Shaping a minibinder against a bacterial RNA ligase

A protein surface that mixes aromatic rings, aliphatic side chains and flexible charged groups poses a problem of fit: a partner must cover the nonpolar atoms without crowding them or stranding a charge away from water. The site considered here, on the 2'-5' RNA ligase of Deinococcus, is such a surface, built mostly from strands and loops. The binder is a helical protein of 76 residues.

The target sequence is: MTNGPLYGLVAWPCPELDGWLRALQARLNVRAYGEPHLNLRAPFPADVPEETLVHDLRALLSGVPAFEVHVSGWRYFPGIVFLECTLGPDLAALHDHVLALPSAPPQPYDQKAYIPHLTLALGVLPWAQPTLEATLAPLVPPVQHFEVSALSLTVEAGGEVREVHTFPLTAPTPHPH

The starting binder sequence is: MSSREMTDLISASDSDEILEAFEEAIEEGADEGDADGAADFFDLALIFKPALILNPRFEELARRLMALQQEIARRQ

The predicted pose of the binder on its target:
């Protein structure tokens, strides 16, 4: 069993979506794990020093273009609510690419479907969930998509999440004139 | 089970192992009249493996947890 810290490779929502999600969490008195984010893969351990992980990620992400994340809507499940995002071929390929990181190989839980999402609420109690769902159902995010031009490596220790490093992505190919 | 032990178990486990551990946490919560351990396990399992929402057995267990939480709340 690993006893080291747990890492995340995340895309941050744009400022409008980030602020909106945080305002909703405060208004509805709900919380998630850490700040609003989209994981490119599930949280993962690494048996290498953090600086080696950063080095390997820089190499892995070299030449990866900026991409868009598209929001598809609210997803409800007993105890959790999240904003689901569309799994398009570019995001699916990036997910698989990130799992190929030699210093953090796939874990047993990585063998199943990837559901890109931004969690709004965890630990939703049964008497609270119907009102939460009814409140959220008419709400539409301020944007239906956002650009991701960098990915961040995060680390969790003692219940706190810290940003370790940010990896810029390359500019996407412009549309032809 | 502590949050650290839950995290270690989930990190090392496949879906079937996670489902077994979750069911055990629910049964322990029912025996003790305290659902907090099972609720913590549920949250951590979803952090690591959100695809569990597609598993019918996991949804069944999630609903059992909610029923337990309601029963405990009614007793208090």
């Amino acid at each position: 069993m690993t006893n080291g810290p747990l890492y995340g490779l995340v895309a941050w929502p744009c400022p409008e979506l980030d602020g909106w999600l945080r305002a909703l969490q405060a208004r509805l008195n709900v919380r998630a794990y850490g700040e609003p984010h989209l994981n490119l893969r599930a949280p993962f351990p690494a048996d290498v020093p953090e600086e080696t992980l950063v080095h390997d990620l820089r190499a892995l992400l070299s030449g990866v273009p900026a991409f868009e994340v598209h929001v598809s809507g609210w997803r409800y499940f007993p105890g959790i609510v999240f904003l689901e995002c569309t799994l398009g071929p570019d995001l699916a390929a990036l997910h698989d690419h990130v799992l190929a990181l030699p210093s953090a190989p796939p874990q047993p839980y990585d063998q199943k479907a990837y559901i890109p999402h931004l969690t709004l609420a965890l630990g939703v109690l049964p008497w609270a969930q119907p009102t939460l769902e009814a409140t959220l159902a008419p709400l539409v995010p301020p944007v239906q998509h956002f650009e991701v031009s960098a990915l961040s490596l995060t680390v969790e220790a003692g219940g706190e999440v810290r940003e370790v490093h940010t990896f810029p992505l390359t500019a996407p190919t412009p549309h032809p004139h | 089970m502590s949050s650290r032990e839950m995290t270690d178990l989930i990190s090392a486990s496949d879906s079937d192992e996670i489902l077994e551990a979750f069911e055990e946490a629910i049964e322990e919560g029912a025996d003790e009249g305290d659902a907090d351990g099972a609720a913590d396990f549920f949250d951590l399992a979803l952090i690591f493996k959100p695809a569990l929402i597609l598993n019918p057995r996991f949804e069944e267990l999630a609903r059992r947890l909610m029923a337990l939480q309601q029963e405990i709340a009614r007793r208090q």

All structures and effects below are computed rather than measured, each effect coming from a comparison of predicted interfaces.

In the starting model, binder helices 3 and 4 lie against the target's strands and nearby loops, helix 5 runs from target Phe77 to Trp127, and helix 1 approaches the target's amino terminus. Each candidate is made from, and compared with, the best design so far, called the incumbent.

The first candidate carries E59L/R63L, and its predicted binding is much weaker. In helix 5 of the incumbent, Glu59 rests on target Phe77 and Arg63 on target Pro78. With two leucines, the binder cannot be placed reliably. Long charged side chains can offer their methylene groups to a ring while keeping their tips in water, which may suit this spot, but the two mutations cannot be judged separately.

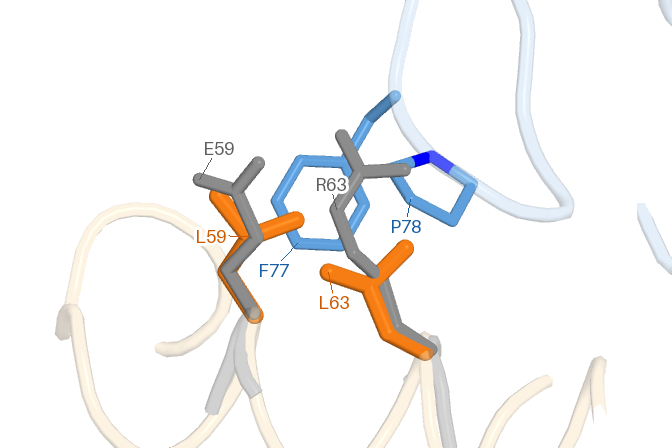
E59L/R63L overlaid on the earlier pose near target Phe77 and Pro78, with old side chains in gray, new ones in orange and target residues in blue. Throughout, dashed lines are the polar contacts of just the one model drawn; the description keeps to bonds found in a majority of the models.

F42L, in helix 3, is expected to reduce affinity sharply. The binder's phenylalanine lies against target Phe77 and Gly79, and the leucine variant has no dependable binding geometry. In this sequence the ring may help to settle the binder on the target.

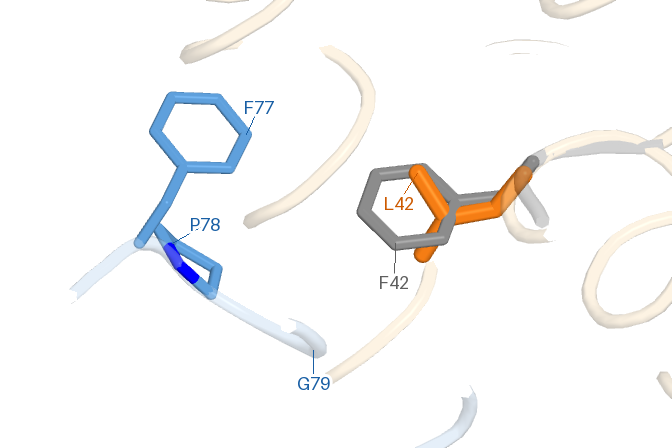
F42L overlaid on the earlier pose, with target Phe77, Pro78 and Gly79.

With I47M, predicted binding is far weaker. Ile47 of helix 3 contacts target Tyr33 and Leu122, whereas the methionine's contacts are uncertain. Both residues are hydrophobic, so the compact, branched shape of isoleucine may be what matters.

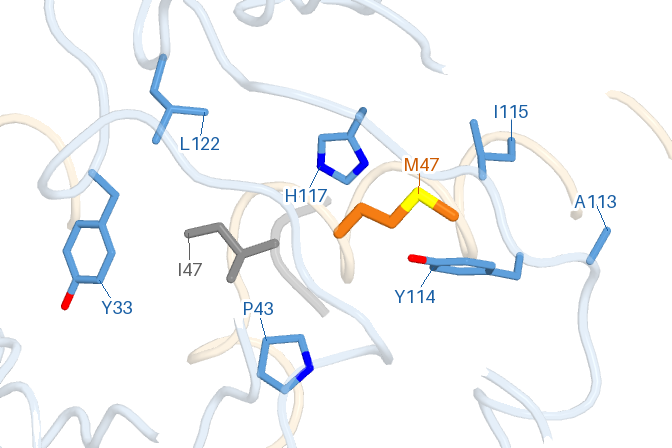
I47M among target residues including Tyr33, Pro43 and Leu122.

The mutation D8H, in helix 1, greatly lowers the expected affinity. Binder Asp8 only grazes target Met1, Thr2 and Asn3, and the histidine variant yields no trustworthy complex. Such slight contacts do not explain so large a loss.

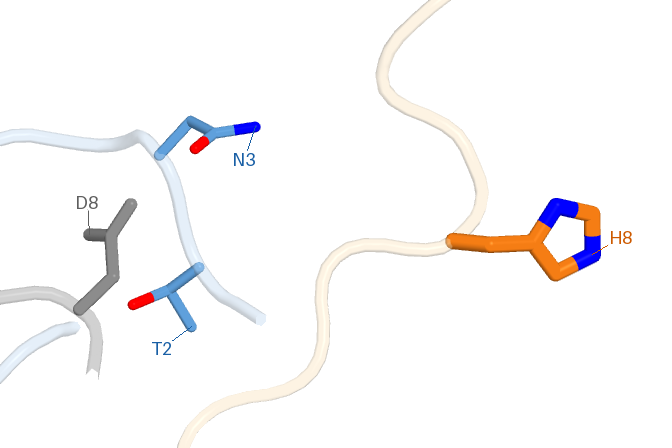
D8H overlaid on the earlier pose beside target Thr2 and Asn3.

Next comes I53M, for which modelled binding is much weaker. Ile53 of helix 4 nestles among target Arg75, Phe77, Phe82 and Ile115. Methionine leaves the binder's placement in doubt, perhaps because a longer, more flexible chain fits this cluster less snugly.

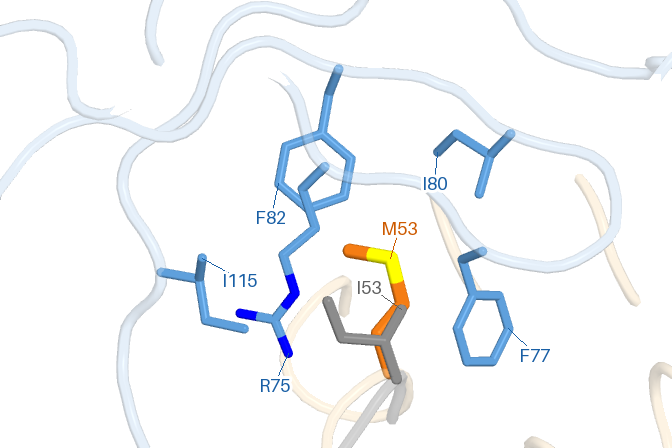
I53M with target Arg75, Phe77, Ile80, Phe82 and Ile115.

P50V is expected to reduce affinity severely. Pro50 begins binder helix 4 and leans on target His117, but no reliable arrangement emerges with valine. Proline restricts the backbone and is often favorable at the start of a helix, so it may set the local shape as well as supply a contact.

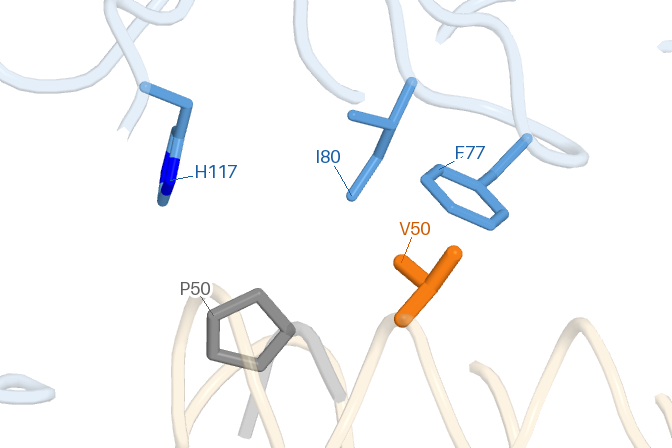
P50V near target Phe77, Ile80 and His117.

For S15E, predicted binding is stronger. Ser15 of helix 2 scarcely reaches target Lys112, while the longer, negatively charged glutamate forms a salt bridge with it. This pairing is the likely source of the gain, and the candidate becomes the incumbent.

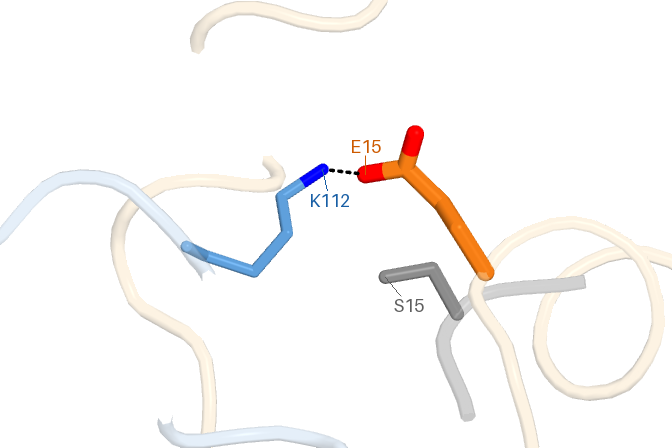
S15E beside target Lys112.

F42L, now made in the presence of S15E, is expected to enhance affinity greatly. The phenylalanine's packing against target Phe77 and Gly79 gives way to a glancing contact between leucine and target Pro78, which does not account for the gain. The same mutation fared very badly in the starting design, so the ring is not a fixed requirement, and an outcome in one sequence need not transfer even to a close relative. The incumbent now carries S15E/F42L.

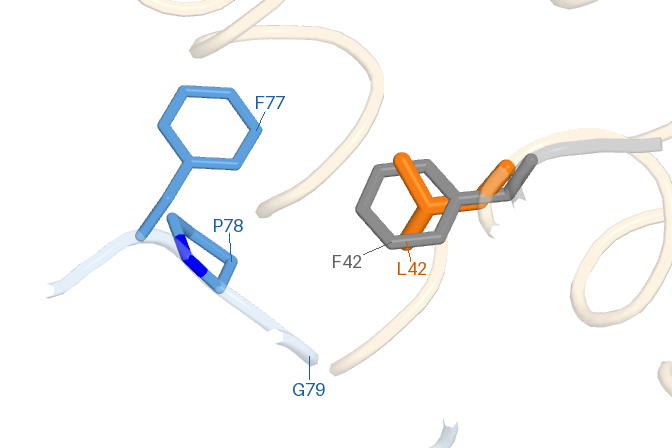
F42L with target Phe77, Pro78 and Gly79.

The candidate with D8N has far weaker predicted binding. Binder Asp8 brushes target Met1 and Asn3, and with asparagine the complex is poorly defined. The mutation removes a charge while preserving size, but the contacts offer no clear cause.

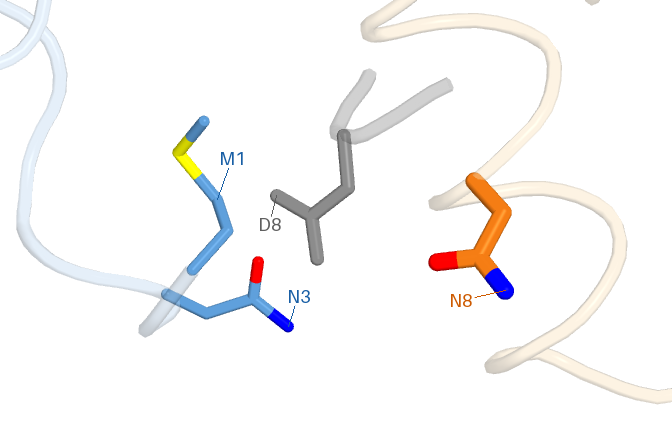
D8N overlaid on the earlier pose near target Met1 and Asn3.

Together, L54K/F58Y bring a large drop in expected affinity. Binder Leu54 covers target Ile115 and binder Phe58 meets target Phe77, while the double mutant finds no convincing position. Both mutations add polar groups to nonpolar contacts, an ammonium in one case and a hydroxyl in the other. Either could be costly to withdraw from water.

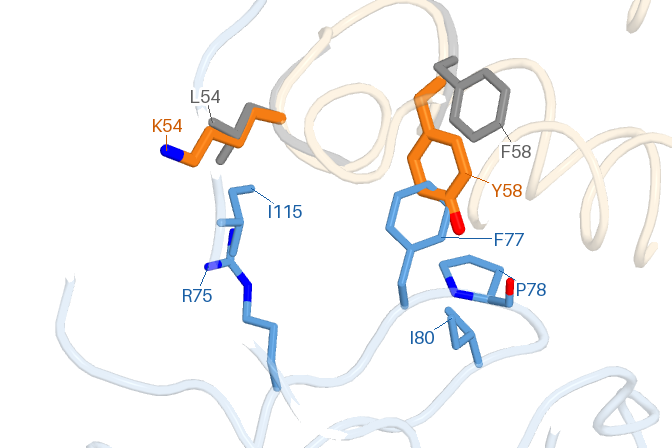
L54K/F58Y overlaid on the earlier pose, with target residues including Phe77 and Ile115.

L46P makes predicted binding much weaker. Leu46 of helix 3 sits against target Ile80, and the proline variant cannot be positioned with confidence. Proline lacks the amide hydrogen needed for helical hydrogen bonding, so it probably distorts the turn that also presents binder Ile47 and Phe48.

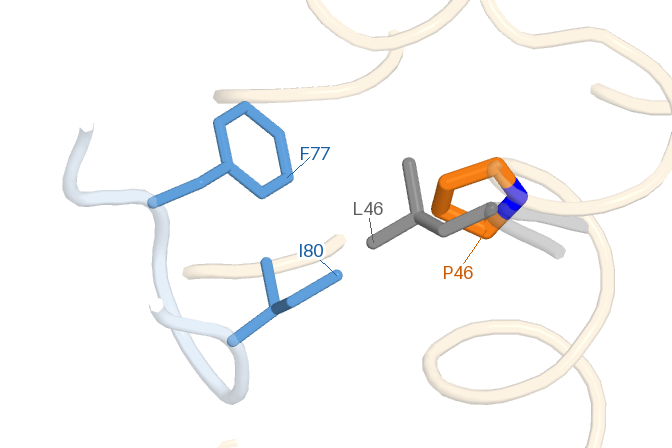
L46P overlaid on the earlier pose beside target Phe77 and Ile80.

The pair S11L/L46F is expected to enhance affinity. In helix 1, Ser11 only skims target Gln107, Pro108 and Tyr109, whereas Leu11 packs against target Pro45. Binder Phe46 keeps the leucine's contact with target Ile80 and extends to Phe82, His117 and Leu122 on the strands. Elsewhere, binder Leu42 gains a contact with target Ile80, and binder Met66 one with target Gly79.

There are losses too: binder Arg4 gives up a hydrogen bond to the backbone of target Asn3, and binder Glu15 loses both its packing and its salt bridge with target Lys112. Broader nonpolar coverage appears to outweigh them, although neither mutation can be credited alone. Both join S15E/F42L in the incumbent.

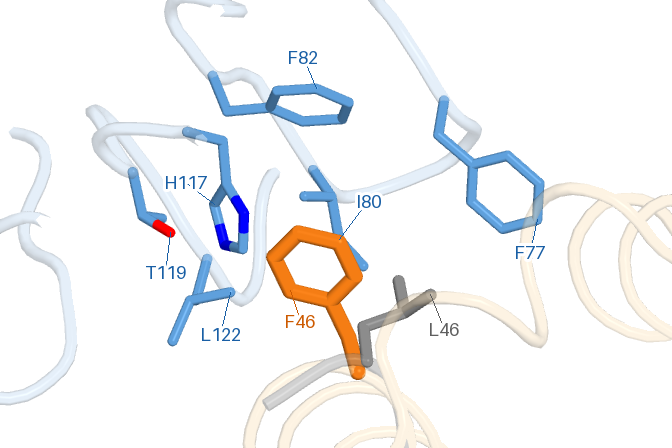
L46F among target Phe77, Ile80, Phe82, His117, Thr119 and Leu122.

With L52P/I53A, computed binding is far weaker. Binder position 52 trades a marginal contact with target Tyr109 for one with Phe77. Binder Ile53 had packed against target Phe77, Phe82 and Ile115, but alanine hardly reaches Arg75 and Ile115. New contacts, from binder Leu11 to target Leu6 and Tyr109 and from binder Ile47 to target Pro43, do not compensate. The cause may be the lost bulk at 53, a second proline in helix 4, or both.

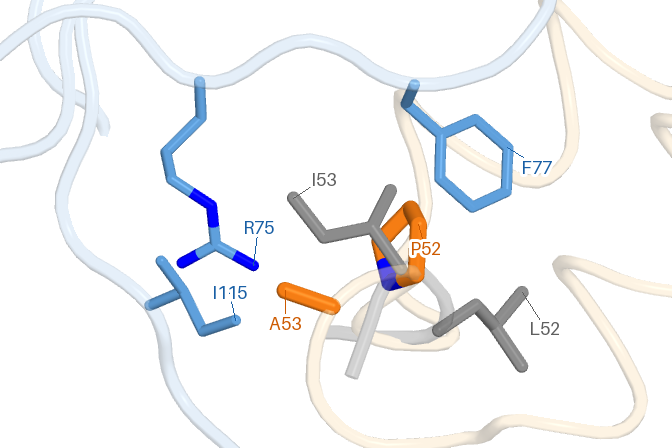
L52P/I53A with the old binder overlaid on the new pose, near target Arg75, Phe77 and Ile115.

A steep fall in predicted affinity follows P50N. The binder's proline still lies against target His117 in the incumbent, and the asparagine variant has no well-defined placement. Since a polar replacement fares badly just as nonpolar valine did, the proline's ring and backbone constraint seem more important than hydrophobicity alone.

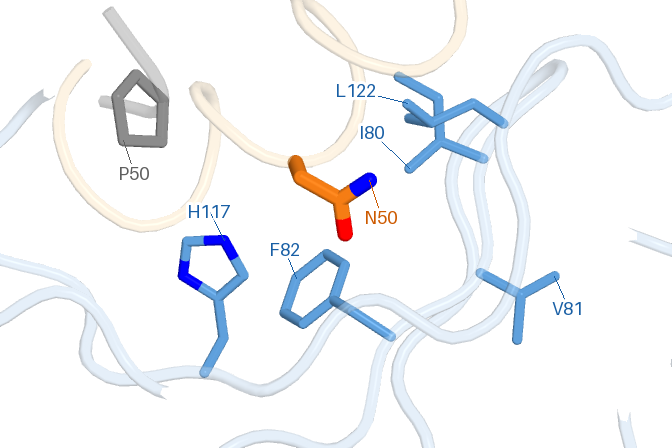
P50N overlaid on the earlier pose, with target residues including Phe82, His117 and Leu122.

D8H, made in the present incumbent, leaves predicted binding about the same. Binder Asp8 has minimal contact with target Thr2, while histidine packs against it and forms a hydrogen bond. A bond near a chain end may gain little over hydrogen bonding to water. The contacts do not reveal why this mutation was so much more damaging in the starting design, and it is not carried forward.

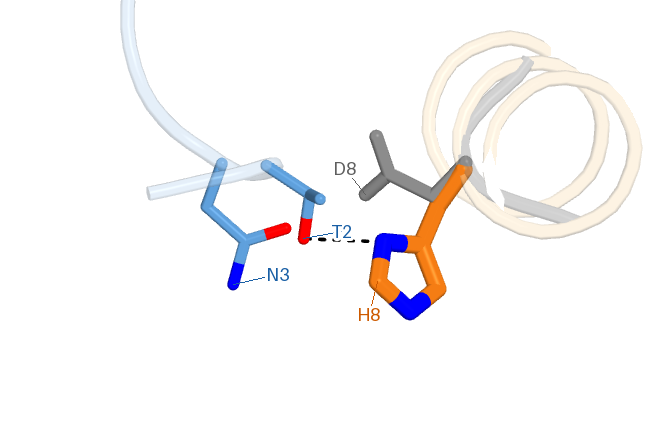
D8H beside target Thr2 and Asn3.

For D8F, the expected affinity is essentially unchanged. Where aspartate only grazed target Thr2, the ring rests on both Thr2 and Leu6, and binder Arg4 gains a salt bridge with target Glu156. Added contacts again bring no clear advantage, so the incumbent stands.

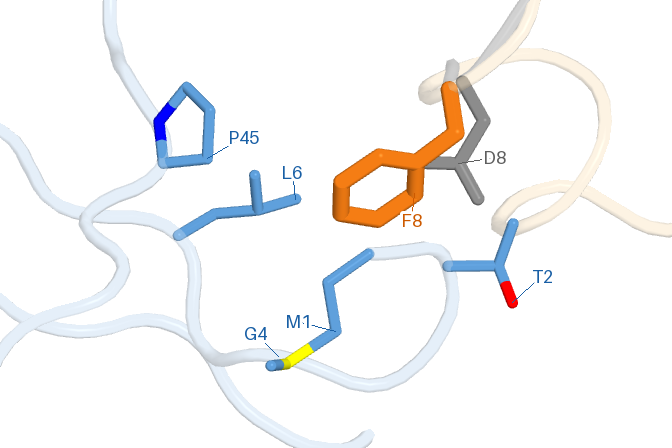
D8F with target Met1, Thr2, Gly4, Leu6 and Pro45.

The best design of the series therefore carries S11L/S15E/F42L/L46F. Its interface is modelled with confidence, and its predicted binding is much stronger than that of the starting design.

Its sequence is: MSSREMTDLILASDEDEILEAFEEAIEEGADEGDADGAADFLDLAFIFKPALILNPRFEELARRLMALQQEIARRQ

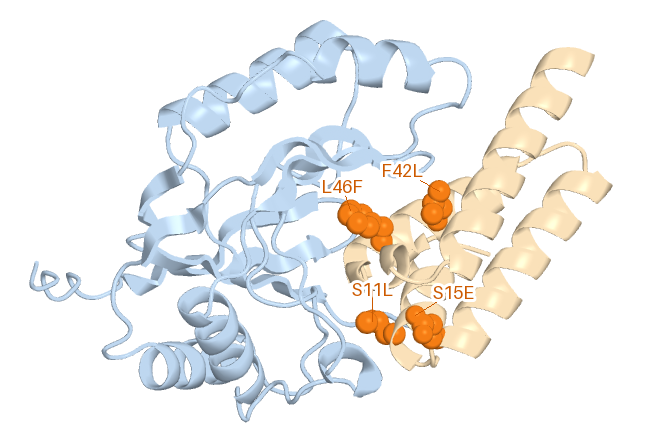
The final complex, with the target in pale blue, the binder in pale orange and side chains that differ from the start as orange spheres.

Against this target, the predictions favor a closely fitted nonpolar center on binder helices 3 and 4. It has an aromatic ring at 46 spanning target Ile80, Phe82, His117 and Leu122, branched isoleucines at 47 and 53, and proline at 50 against target His117. The ring at 46 is supported only together with leucine at 11, which covers target Pro45. Binder Phe48, Leu54 and Phe58 extend the nonpolar surface, and helix 5 follows the target's loops with Glu59, Ala62, Arg63 and Met66 around Phe77 and Pro78.

At the margins, the preferences depend on context. Glutamate at binder position 15 is favored, though its salt bridge is absent from the final model, and leucine at 42 is favored only once that glutamate is present. Extra contacts at 8 earn no clear gain. The predictions argue against methionine at 47 or 53, proline at 46, replacing Pro50 and, in the one setting tried, asparagine at 8. They also disfavor the pairs that add polarity at 54 and 58, put leucines at 59 and 63, or combine proline at 52 with alanine at 53. Side-chain shape appears to count as much as hydrophobicity, and a mutation is worth reassessing whenever the sequence around it changes.